# Designing a Minibinder for Dehalococcoides HybD Peptidase

The target was HybD peptidase from Dehalococcoides: MDYLPEYCSRPVVVFGCGNILYGDDGFGPAVADYLNTHSRVPSFACVMDVGTAIRELLFNIIISDTKPKVIVLVDAMETGLGVGEMGLLTVDQVSPEKINDFSLHLMPTLNMLKELHADGGVRIDVLAVKPEYIPLEMEQGLTGKVQKAVAETARYIVDTYFSQPLL

The starting binder was: SEARRRLFQLLRGDFRVELGKVEAMIRDIEAAYDAVAAQPPGSPERDDRLERLAISIARLEEIRDQIQGIIAHLNAHLAAM

Predicted structure:
């Protein structure tokens, strides 16, 4: 690899996780698209629709000499809140029972997240919305409540992670 | 180091399990595709469903290839240790 990807070197990284082909599982990608289209993403931050490829990106960060200071994972999963309500979890607050409720693309990454947090000193925040509907077959489109959560979650990200640079 | 070797072994096991899940999903969607394809042609609804199933298969094949690539990188790292 002849160059370092932005998500390995920028202090703030936002990963929108999920599959846009399956209902509310498209929430994370929709938030990433919203941020890149409707917000000013500062030069110290990187916002990516990672779809279902989160494992490869986390592995590259683990082996990189340079790491972000904070990784924000945006996903649809059971939060214990109402449908379309956004919750914040840190890696230390994630239990095995909540991990089993993670979408398929996050389940095998817990050991990666723990390595980044414990040995890498990376802050890892999970911004999760409770989905209303994730179909078994391909069916695109967010439900109304989850769609409304896209802009709200993006605003939270801007206010929390983009408004004060790491200086 | 021993800690890094143990981590890579753990991740390789995790990705091998994930690969199996993705391969099973591909087989399930391929079976659904074949079942729809066996219906009489000439329906726009049938053709649309075949297209959506094909897109899902192609997407899962990309994920399978990514996981296979990660396992190959882990194998190379472990062999160098």
């Amino acid at each position: 690899m002849d160059y370092l990807p932005e998500y390995c070197s920028r202090p703030v990284v936002v990963f929108g996780c999920g599959n846009i082909l399956y209902g509310d599982d498209g929430f994370g990608p929709a938030v990433a698209d919203y941020l890149n289209t409707h917000s000013r993403v500062p030069s110290f931050a990187c916002v990516m629709d990672v779809g279902t490829a989160i494992r490869e990106l986390l592995f590259n960060i683990i082996i990189s000499d340079t790491k972000p200071k904070v990784i924000v994972l945006v996903d649809a999963m059971e939060t214990g809140l109402g449908v379309g309500e956004m919750g914040l979890l840190t890696v230390d607050q994630v239990s095995p029972e909540k991990i089993n409720d993670f979408s398929l693309h996050l389940m095998p990454t817990l050991n990666m997240l723990k390595e980044l947090h414990a040995d890498g000193g990376v802050r890892i925040d999970v911004l999760a919305v409770k989905p209303e509907y994730i179909p078994l077959e391909m069916e695109q489109g967010l439900t109304g409540k989850v769609q409304k959560a896209v802009a709200e979650t993006a605003r939270y990200i801007v206010d929390t992670y983009f408004s004060q640079p790491l200086l | 180091s021993e800690a890094r070797r143990r981590l890579f072994q753990l991740l390789r096991g995790d990705f091998r399990v994930e690969l199996g899940k993705v391969e099973a999903m591909i087989r399930d969607i391929e079976a659904a595709y074949d079942a729809v394809a066996a219906q009489p042609p000439g329906s726009p609804e049938r053709d649309d469903r075949l297209e959506r199933l094909a897109i899902s298969i192609a997407r899962l094949e990309e994920i399978r290839d990514q996981i296979q690539g990660i396992i190959a990188h882990l194998n190379a790292h472990l062999a160098a240790m």

All structures and binding effects described here were computed predictions, not measurements.

## 1. L74→D

Binding-wise, the L74→D variant was predicted to be impaired, so the starting design remained the incumbent. Neither design could be placed reliably on the target, which left no contacts to explain the result. The substitution put a charge in place of a hydrophobic side chain in the binder's second helix, and aspartate's poor fit in helices may have contributed.

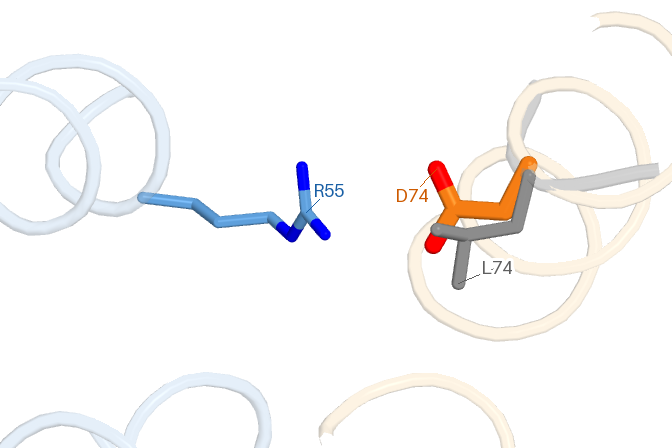
L74→D is shown near target R55, with the old binder laid onto the new pose, the old side chain gray, the new one orange and target residues blue. Each close-up shows one of several predicted models, with close polar atoms joined by dashes; some don't hold up in repeat predictions, and the text doesn't count them.

## 2. F8→P, D14→E and R59→K

For F8→P, D14→E and R59→K together, the computed binding verdict was unfavorable, and the incumbent stayed. The binder's placement was still uncertain. The substitutions at 14 and 59 preserved charge, whereas proline at 8 removed an aromatic ring and could have distorted the first helix. That made proline a plausible cause, although it was not tested alone.

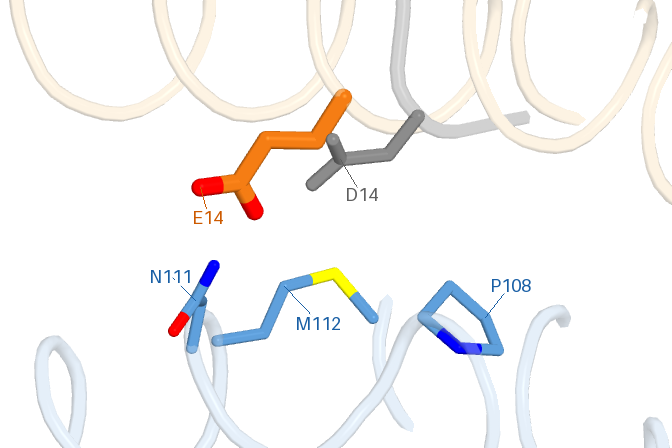
D14→E is shown with target P108, N111 and M112.

## 3. L7→Y

Relative to the incumbent, L7→Y gave a roughly equivalent binder in the prediction and was not carried forward. It placed a larger, aromatic side chain early in the first helix. With no dependable binding geometry before or after, the tie revealed little about what this position preferred.

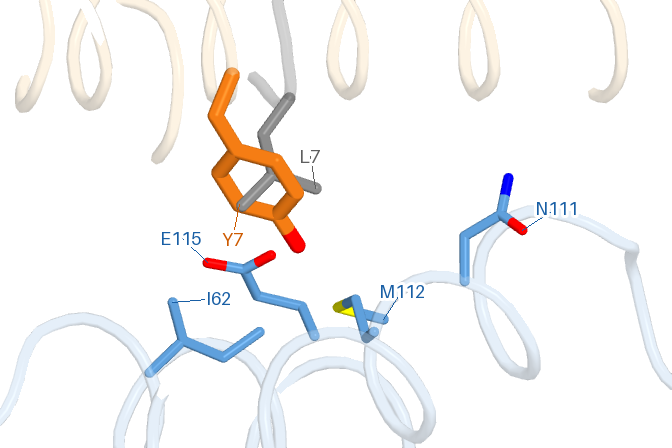
L7→Y is shown with target I62, N111, M112 and E115.

## 4. E18→K

The prediction was that E18→K weakened binding, so the binder kept its glutamate. The substitution reversed a charge on the first helix. A positive side chain may have been less welcome there, but neither design docked convincingly enough to tie the loss to a contact.

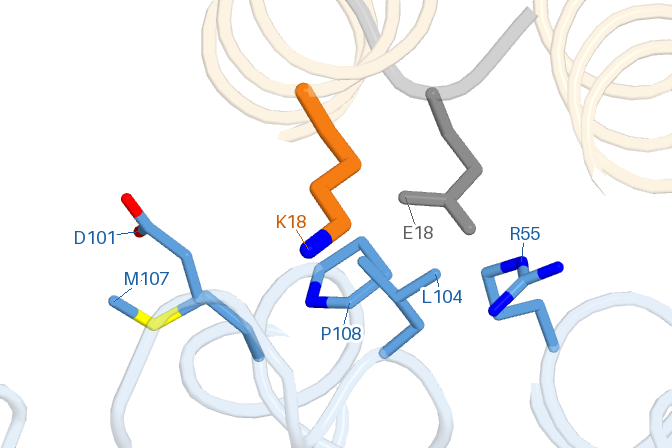
E18→K is shown with target R55, D101, L104, M107 and P108.

## 5. R59→D

Given R59→D, binding was expected to be greatly improved, and this variant became the incumbent. The binder now took up a well-defined position on the target. Its new D59, on the second helix, hydrogen-bonded to target N19 and lay against target L21, both loop residues.

Aspartate is short and accepts hydrogen bonds, as from an asparagine amide, while arginine is long, positive and a donor. The likely lesson was that this loop suited a compact acceptor. The earlier variant with lysine at 59 was consistent with that reading, though it had carried other substitutions.

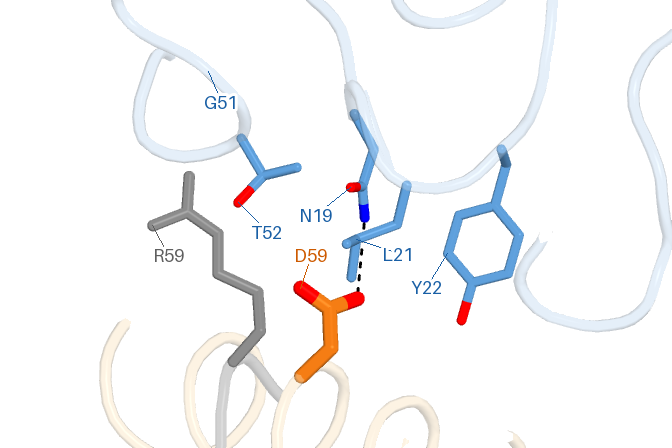
R59→D is shown with target N19, L21, Y22, G51 and T52.

## 6. L7→I, R52→E and S56→D

As for L7→I, R52→E and S56→D, the binder ended up with far worse predicted binding, and the set was dropped. In the incumbent, binder L7 rested against target E115, and binder S56 hydrogen-bonded to target Y22. Binder R52 formed a salt bridge with target E137 and leaned on target M138.

The variant no longer had a reliable placement. Adding two carboxylates to the stretch of helix that faced target E137 could have turned attraction into repulsion, but the three substitutions' effects could not be separated.

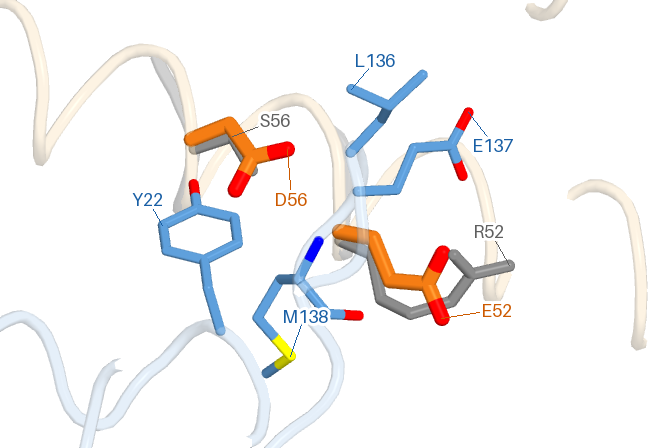
R52→E and S56→D are shown with target Y22, L136, E137 and M138, with the variant laid onto the earlier design's pose.

## 7. R49→M, R52→Q and L53→M

Binding-wise, the variant with R49→M, R52→Q and L53→M was modelled as severely impaired, and the incumbent stood. All three original second-helix residues had touched target E137, the arginines through salt bridges and the leucine through packing. Neither methionine held a lasting contact, and binder Q52 only grazed target E137 and M138.

The damage extended along the helix: binder I55 lost target L21, and binder D59 lost both target N19 and L21. No negative charge had been added this time, which suggested that the salt bridges themselves helped anchor the helix.

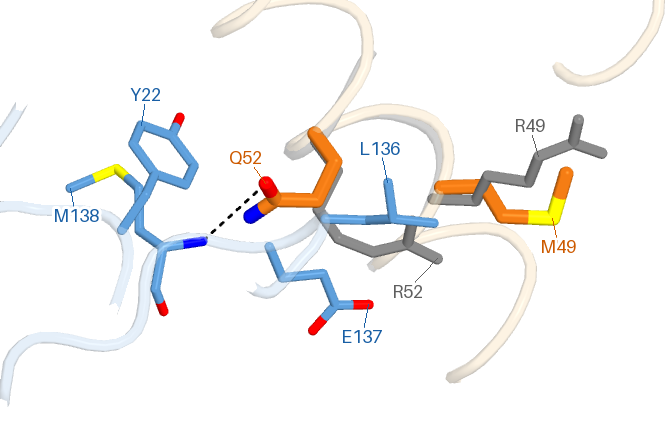
R52→Q and R49→M are shown with target Y22, L136, E137 and M138, with the old binder laid onto the new pose.

## 8. R4→M

For R4→M, the predicted binding verdict was unfavorable, so arginine was retained. Binder R4, near the start of the first helix, had only brushed target I62 and I63, and methionine made no persistent contact. On the other helix, binder I55 lost its packing against target L21. A small shift of the whole binder was possible, but the local contacts did not explain the result.

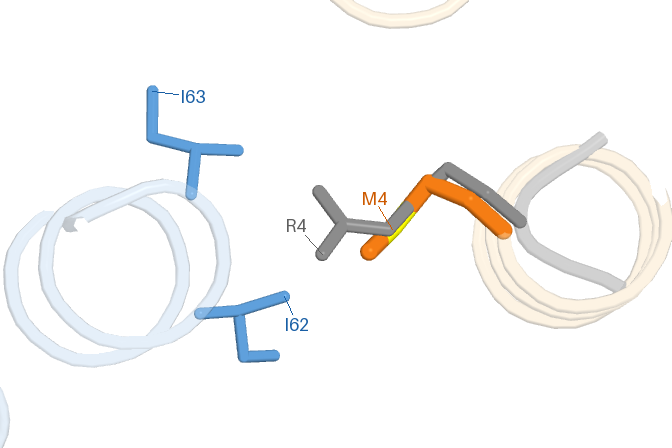
R4→M is shown with target I62 and I63.

## 9. K21→V, D28→E and Q66→E

Relative to the incumbent, K21→V, D28→E and Q66→E produced a poorer predicted binder and were discarded. Binder positions 21 and 28 had no stable target contact in either design. On the second helix, E66 kept the glutamine's packing against target A53 and gained a salt bridge with target R55, but it also sat near the negative target E56.

Elsewhere, binder L10 gained contact with target N111, while binder D14, R52 and I55 lost their packing with target P108, M138 and L21, respectively. Repulsion and lost packing may together have outweighed the new salt bridge.

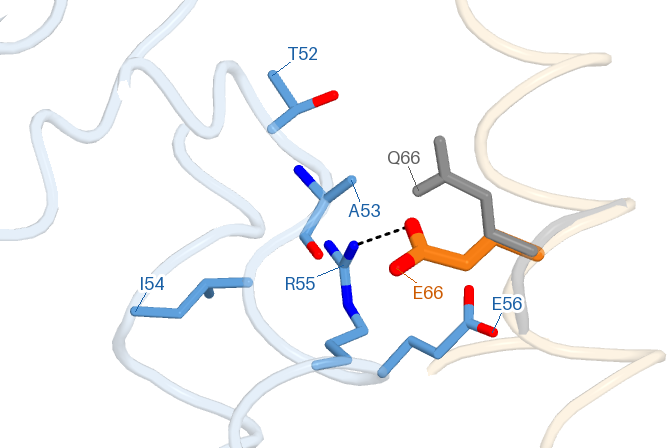
Q66→E is shown with target T52, A53, I54, R55 and E56.

## 10. D14→S, R52→F and I70→E

The prediction was that D14→S, R52→F and I70→E greatly weakened binding, and none was kept. The variant could not be positioned with confidence. In the incumbent, binder D14 had touched target P108 and hydrogen-bonded to target N111, binder R52 had engaged target E137 and M138, and binder I70 had lain across target R55 and E56.

Each substitution offered a possible cause. Serine might have fallen short of target N111, phenylalanine could not form a salt bridge, and glutamate risked repelling target E56.

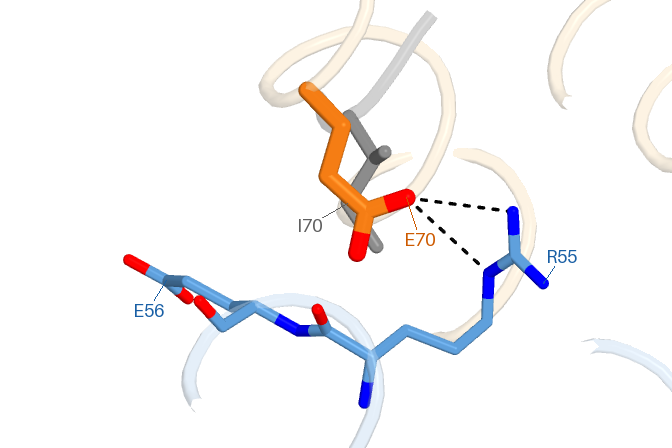
I70→E is shown with target R55 and E56.

## 11. H73→R

Given H73→R, much stronger binding was expected, and the variant became the incumbent, carrying D59 with it. The histidine, late in the second helix, had scarcely reached target F59. Arginine packed against that ring, formed a salt bridge with target E56 and hydrogen-bonded to target N60. Its length and charged tip probably let it serve both the nonpolar and polar parts of this target helix.

The first helix gained contacts too: binder R4 hydrogen-bonded to the backbone of target I62, and binder L10 met target N111.

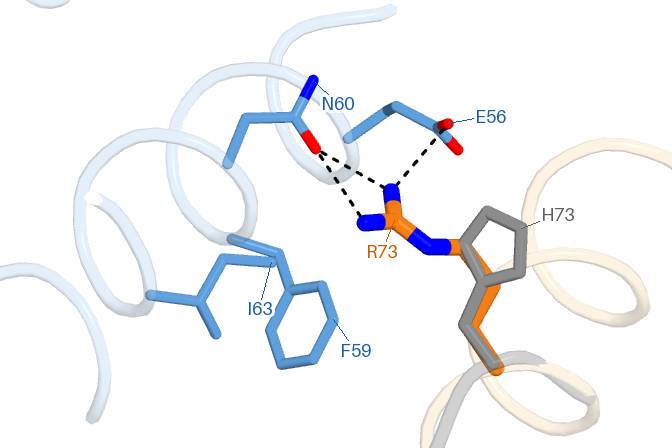
H73→R is shown with target E56, F59, N60 and I63.

## 12. E18→F, I29→F and L74→I

As for E18→F, I29→F and L74→I, the binder ended up with better predicted binding, and all three entered the incumbent. Binder E18 had formed a salt bridge with target R55 and touched target P108. Phenylalanine exchanged that charge pair for packing across target R55, L106 and P108. Binder F29 lightly touched target Y22 and L136, where isoleucine had made no steady contact, and I74 preserved the leucine's contact with target F59.

Binder R4 lost its backbone hydrogen bond to target I62, and binder I67 and H77 lost contact with target R55 and F59, respectively. The added aromatic surface may have more than compensated, but no single substitution could be credited.

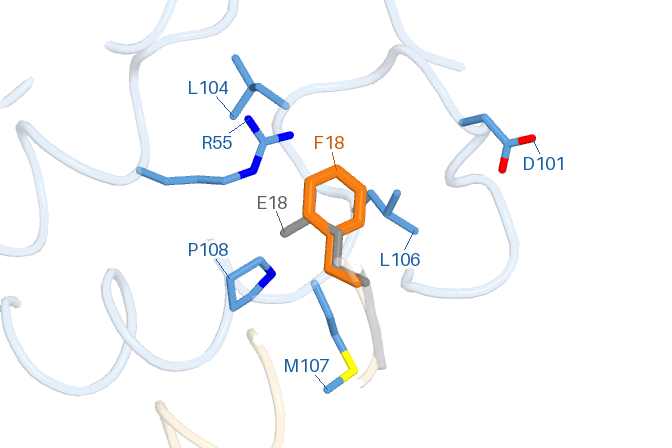
E18→F is shown with target R55, D101, L104, L106, M107 and P108.

## 13. S56→N

Binding-wise, the S56→N variant was computed to be impaired, and serine stayed. Asparagine gave up the hydrogen bond to target Y22 and settled against target M138, while binder F29 gained contact with target F102. These new contacts did not yield a better design, perhaps because the larger side chain fitted awkwardly between the target loops.

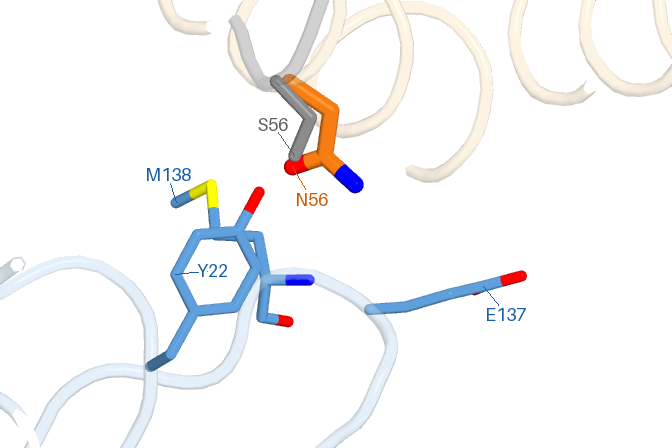
S56→N is shown with target Y22, E137 and M138.

## 14. R12→K, M25→R and S56→G

For R12→K, M25→R and S56→G, the modelled binding verdict was neutral, so the incumbent was retained. Binder position 12 had no lasting target contact with either side chain. Binder M25 had touched target D101 and F102, whereas arginine kept only F102 and formed no salt bridge. Binder G56 lost the hydrogen bond and merely skimmed target Y22.

Binder L53 and H77 gained packing against target E137 and F59, respectively. The serine's hydrogen bond therefore seemed dispensable in this combination, and small size may have mattered more at position 56.

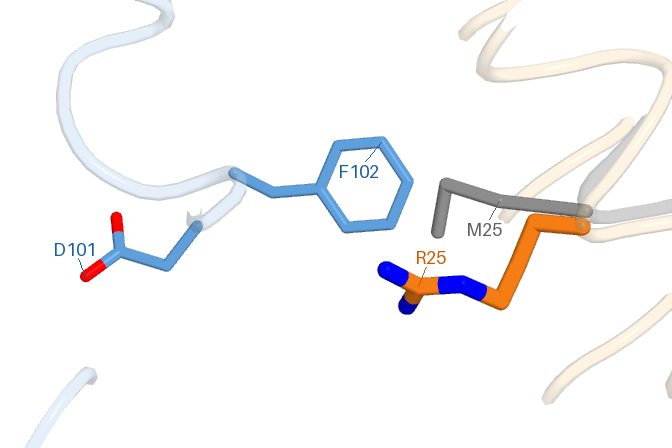
M25→R is shown with target D101 and F102.

## 15. F18→D

Relative to the incumbent, F18→D was predicted to bind about equally well and was not adopted. Aspartate replaced the ring's packing against target R55, L106 and P108 with a salt bridge to R55. Binder D14 and F15 both lost target P108, but D14 gained packing and a hydrogen bond with target T109, and binder I70 reached target F59.

Position 18 apparently had two workable ways to meet target R55, by covering it or by pairing with its charge. That positive neighbour also offered a reason why lysine had fared poorly.

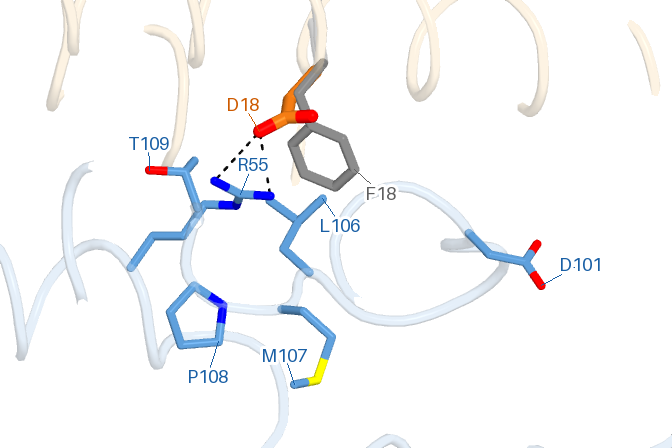
F18→D is shown with target R55, D101, L106, M107, P108 and T109.

## 16. I70→R

The prediction was that I70→R sharply weakened binding, leaving the incumbent in place. Isoleucine had packed against target R55 and E56. Arginine touched target E56 and F59 instead, without forming a salt bridge, and binder H77 also gained contact with F59.

These shifts hardly accounted for so large a loss. Together with the earlier variant containing E70, they suggested that this site preferred a compact hydrophobic side chain to a charge of either sign.

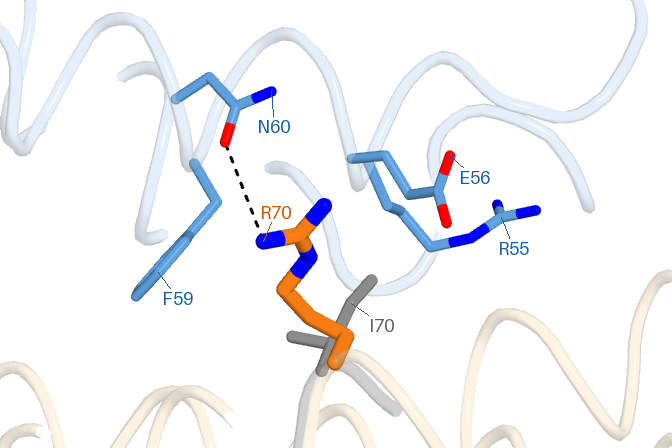
I70→R is shown with target R55, E56, F59 and N60.

## 17. L11→E

Given L11→E, binding was expected to be greatly diminished, and leucine was kept. Binder L11, on the first helix, had rested on target M112. Glutamate maintained that contact and added a hydrogen bond to the M112 backbone, but brought its charge close to target E115. Binder R4 gained a salt bridge with E115, and binder F8 moved from target I63 to I62. Repulsion, along with the cost of stripping water from a carboxylate beside methionine, probably outweighed the new polar contacts.

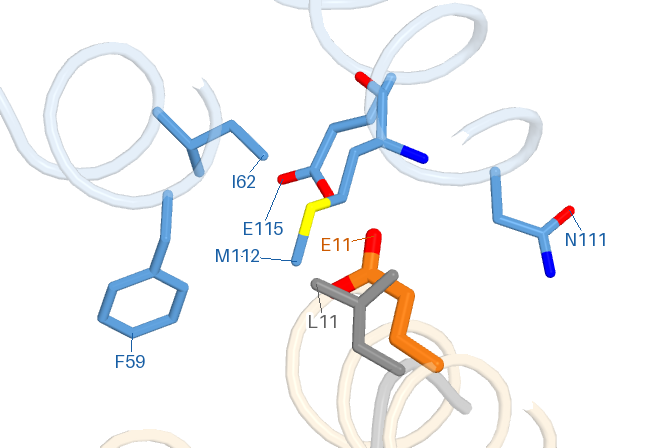
L11→E is shown with target F59, I62, N111, M112 and E115.

## The best design and what the target favored

The best design was variant 12, which carried E18→F, I29→F, R59→D, H73→R and L74→I. It ranked far above the start in predicted binding and had a confidently modelled interface.

Its sequence was: SEARRRLFQLLRGDFRVFLGKVEAMIRDFEAAYDAVAAQPPGSPERDDRLERLAISIADLEEIRDQIQGIIARINAHLAAM

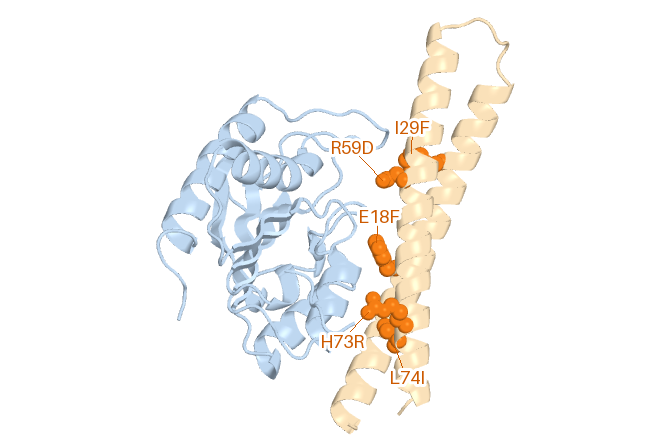
The whole final complex is shown with the target pale blue, the binder pale orange and the side chains that differ from the start as orange spheres.

On the binder's second helix, the predictions most clearly favored a short hydrogen-bond acceptor at 59, against target N19 and L21, and arginine at 73. In the final model, R73 held target F59 and N60, though its earlier salt bridge was not evident. The predictions also favored a small residue at 56 beside target Y22, and hydrophobic residues at 70, over target R55 and E56, and at 74, against target F59. Arginines at 49 and 52, facing target E137 and M138, were supported only by combined substitutions. Binder I55 and I63, never varied, added packing against the target loops.

On the first helix, the predictions favored leucine at 11 against target M112, and either an aromatic or an acidic residue at 18 beside target R55. Binder D14 supplied a hydrogen bond to target N111, while the hydrophobic binder residues L7, F8, L10, F15 and M25 completed the contact surface.

The predictions disfavored charge at binder position 70, acids at 11 and 74, positive side chains at 18 and 59, asparagine at 56 and methionine at 4. They also disfavored the combinations that removed the arginines facing target E137. Above all, a new salt bridge or hydrogen bond was no guarantee of better predicted binding when it came with lost packing or a like charge nearby.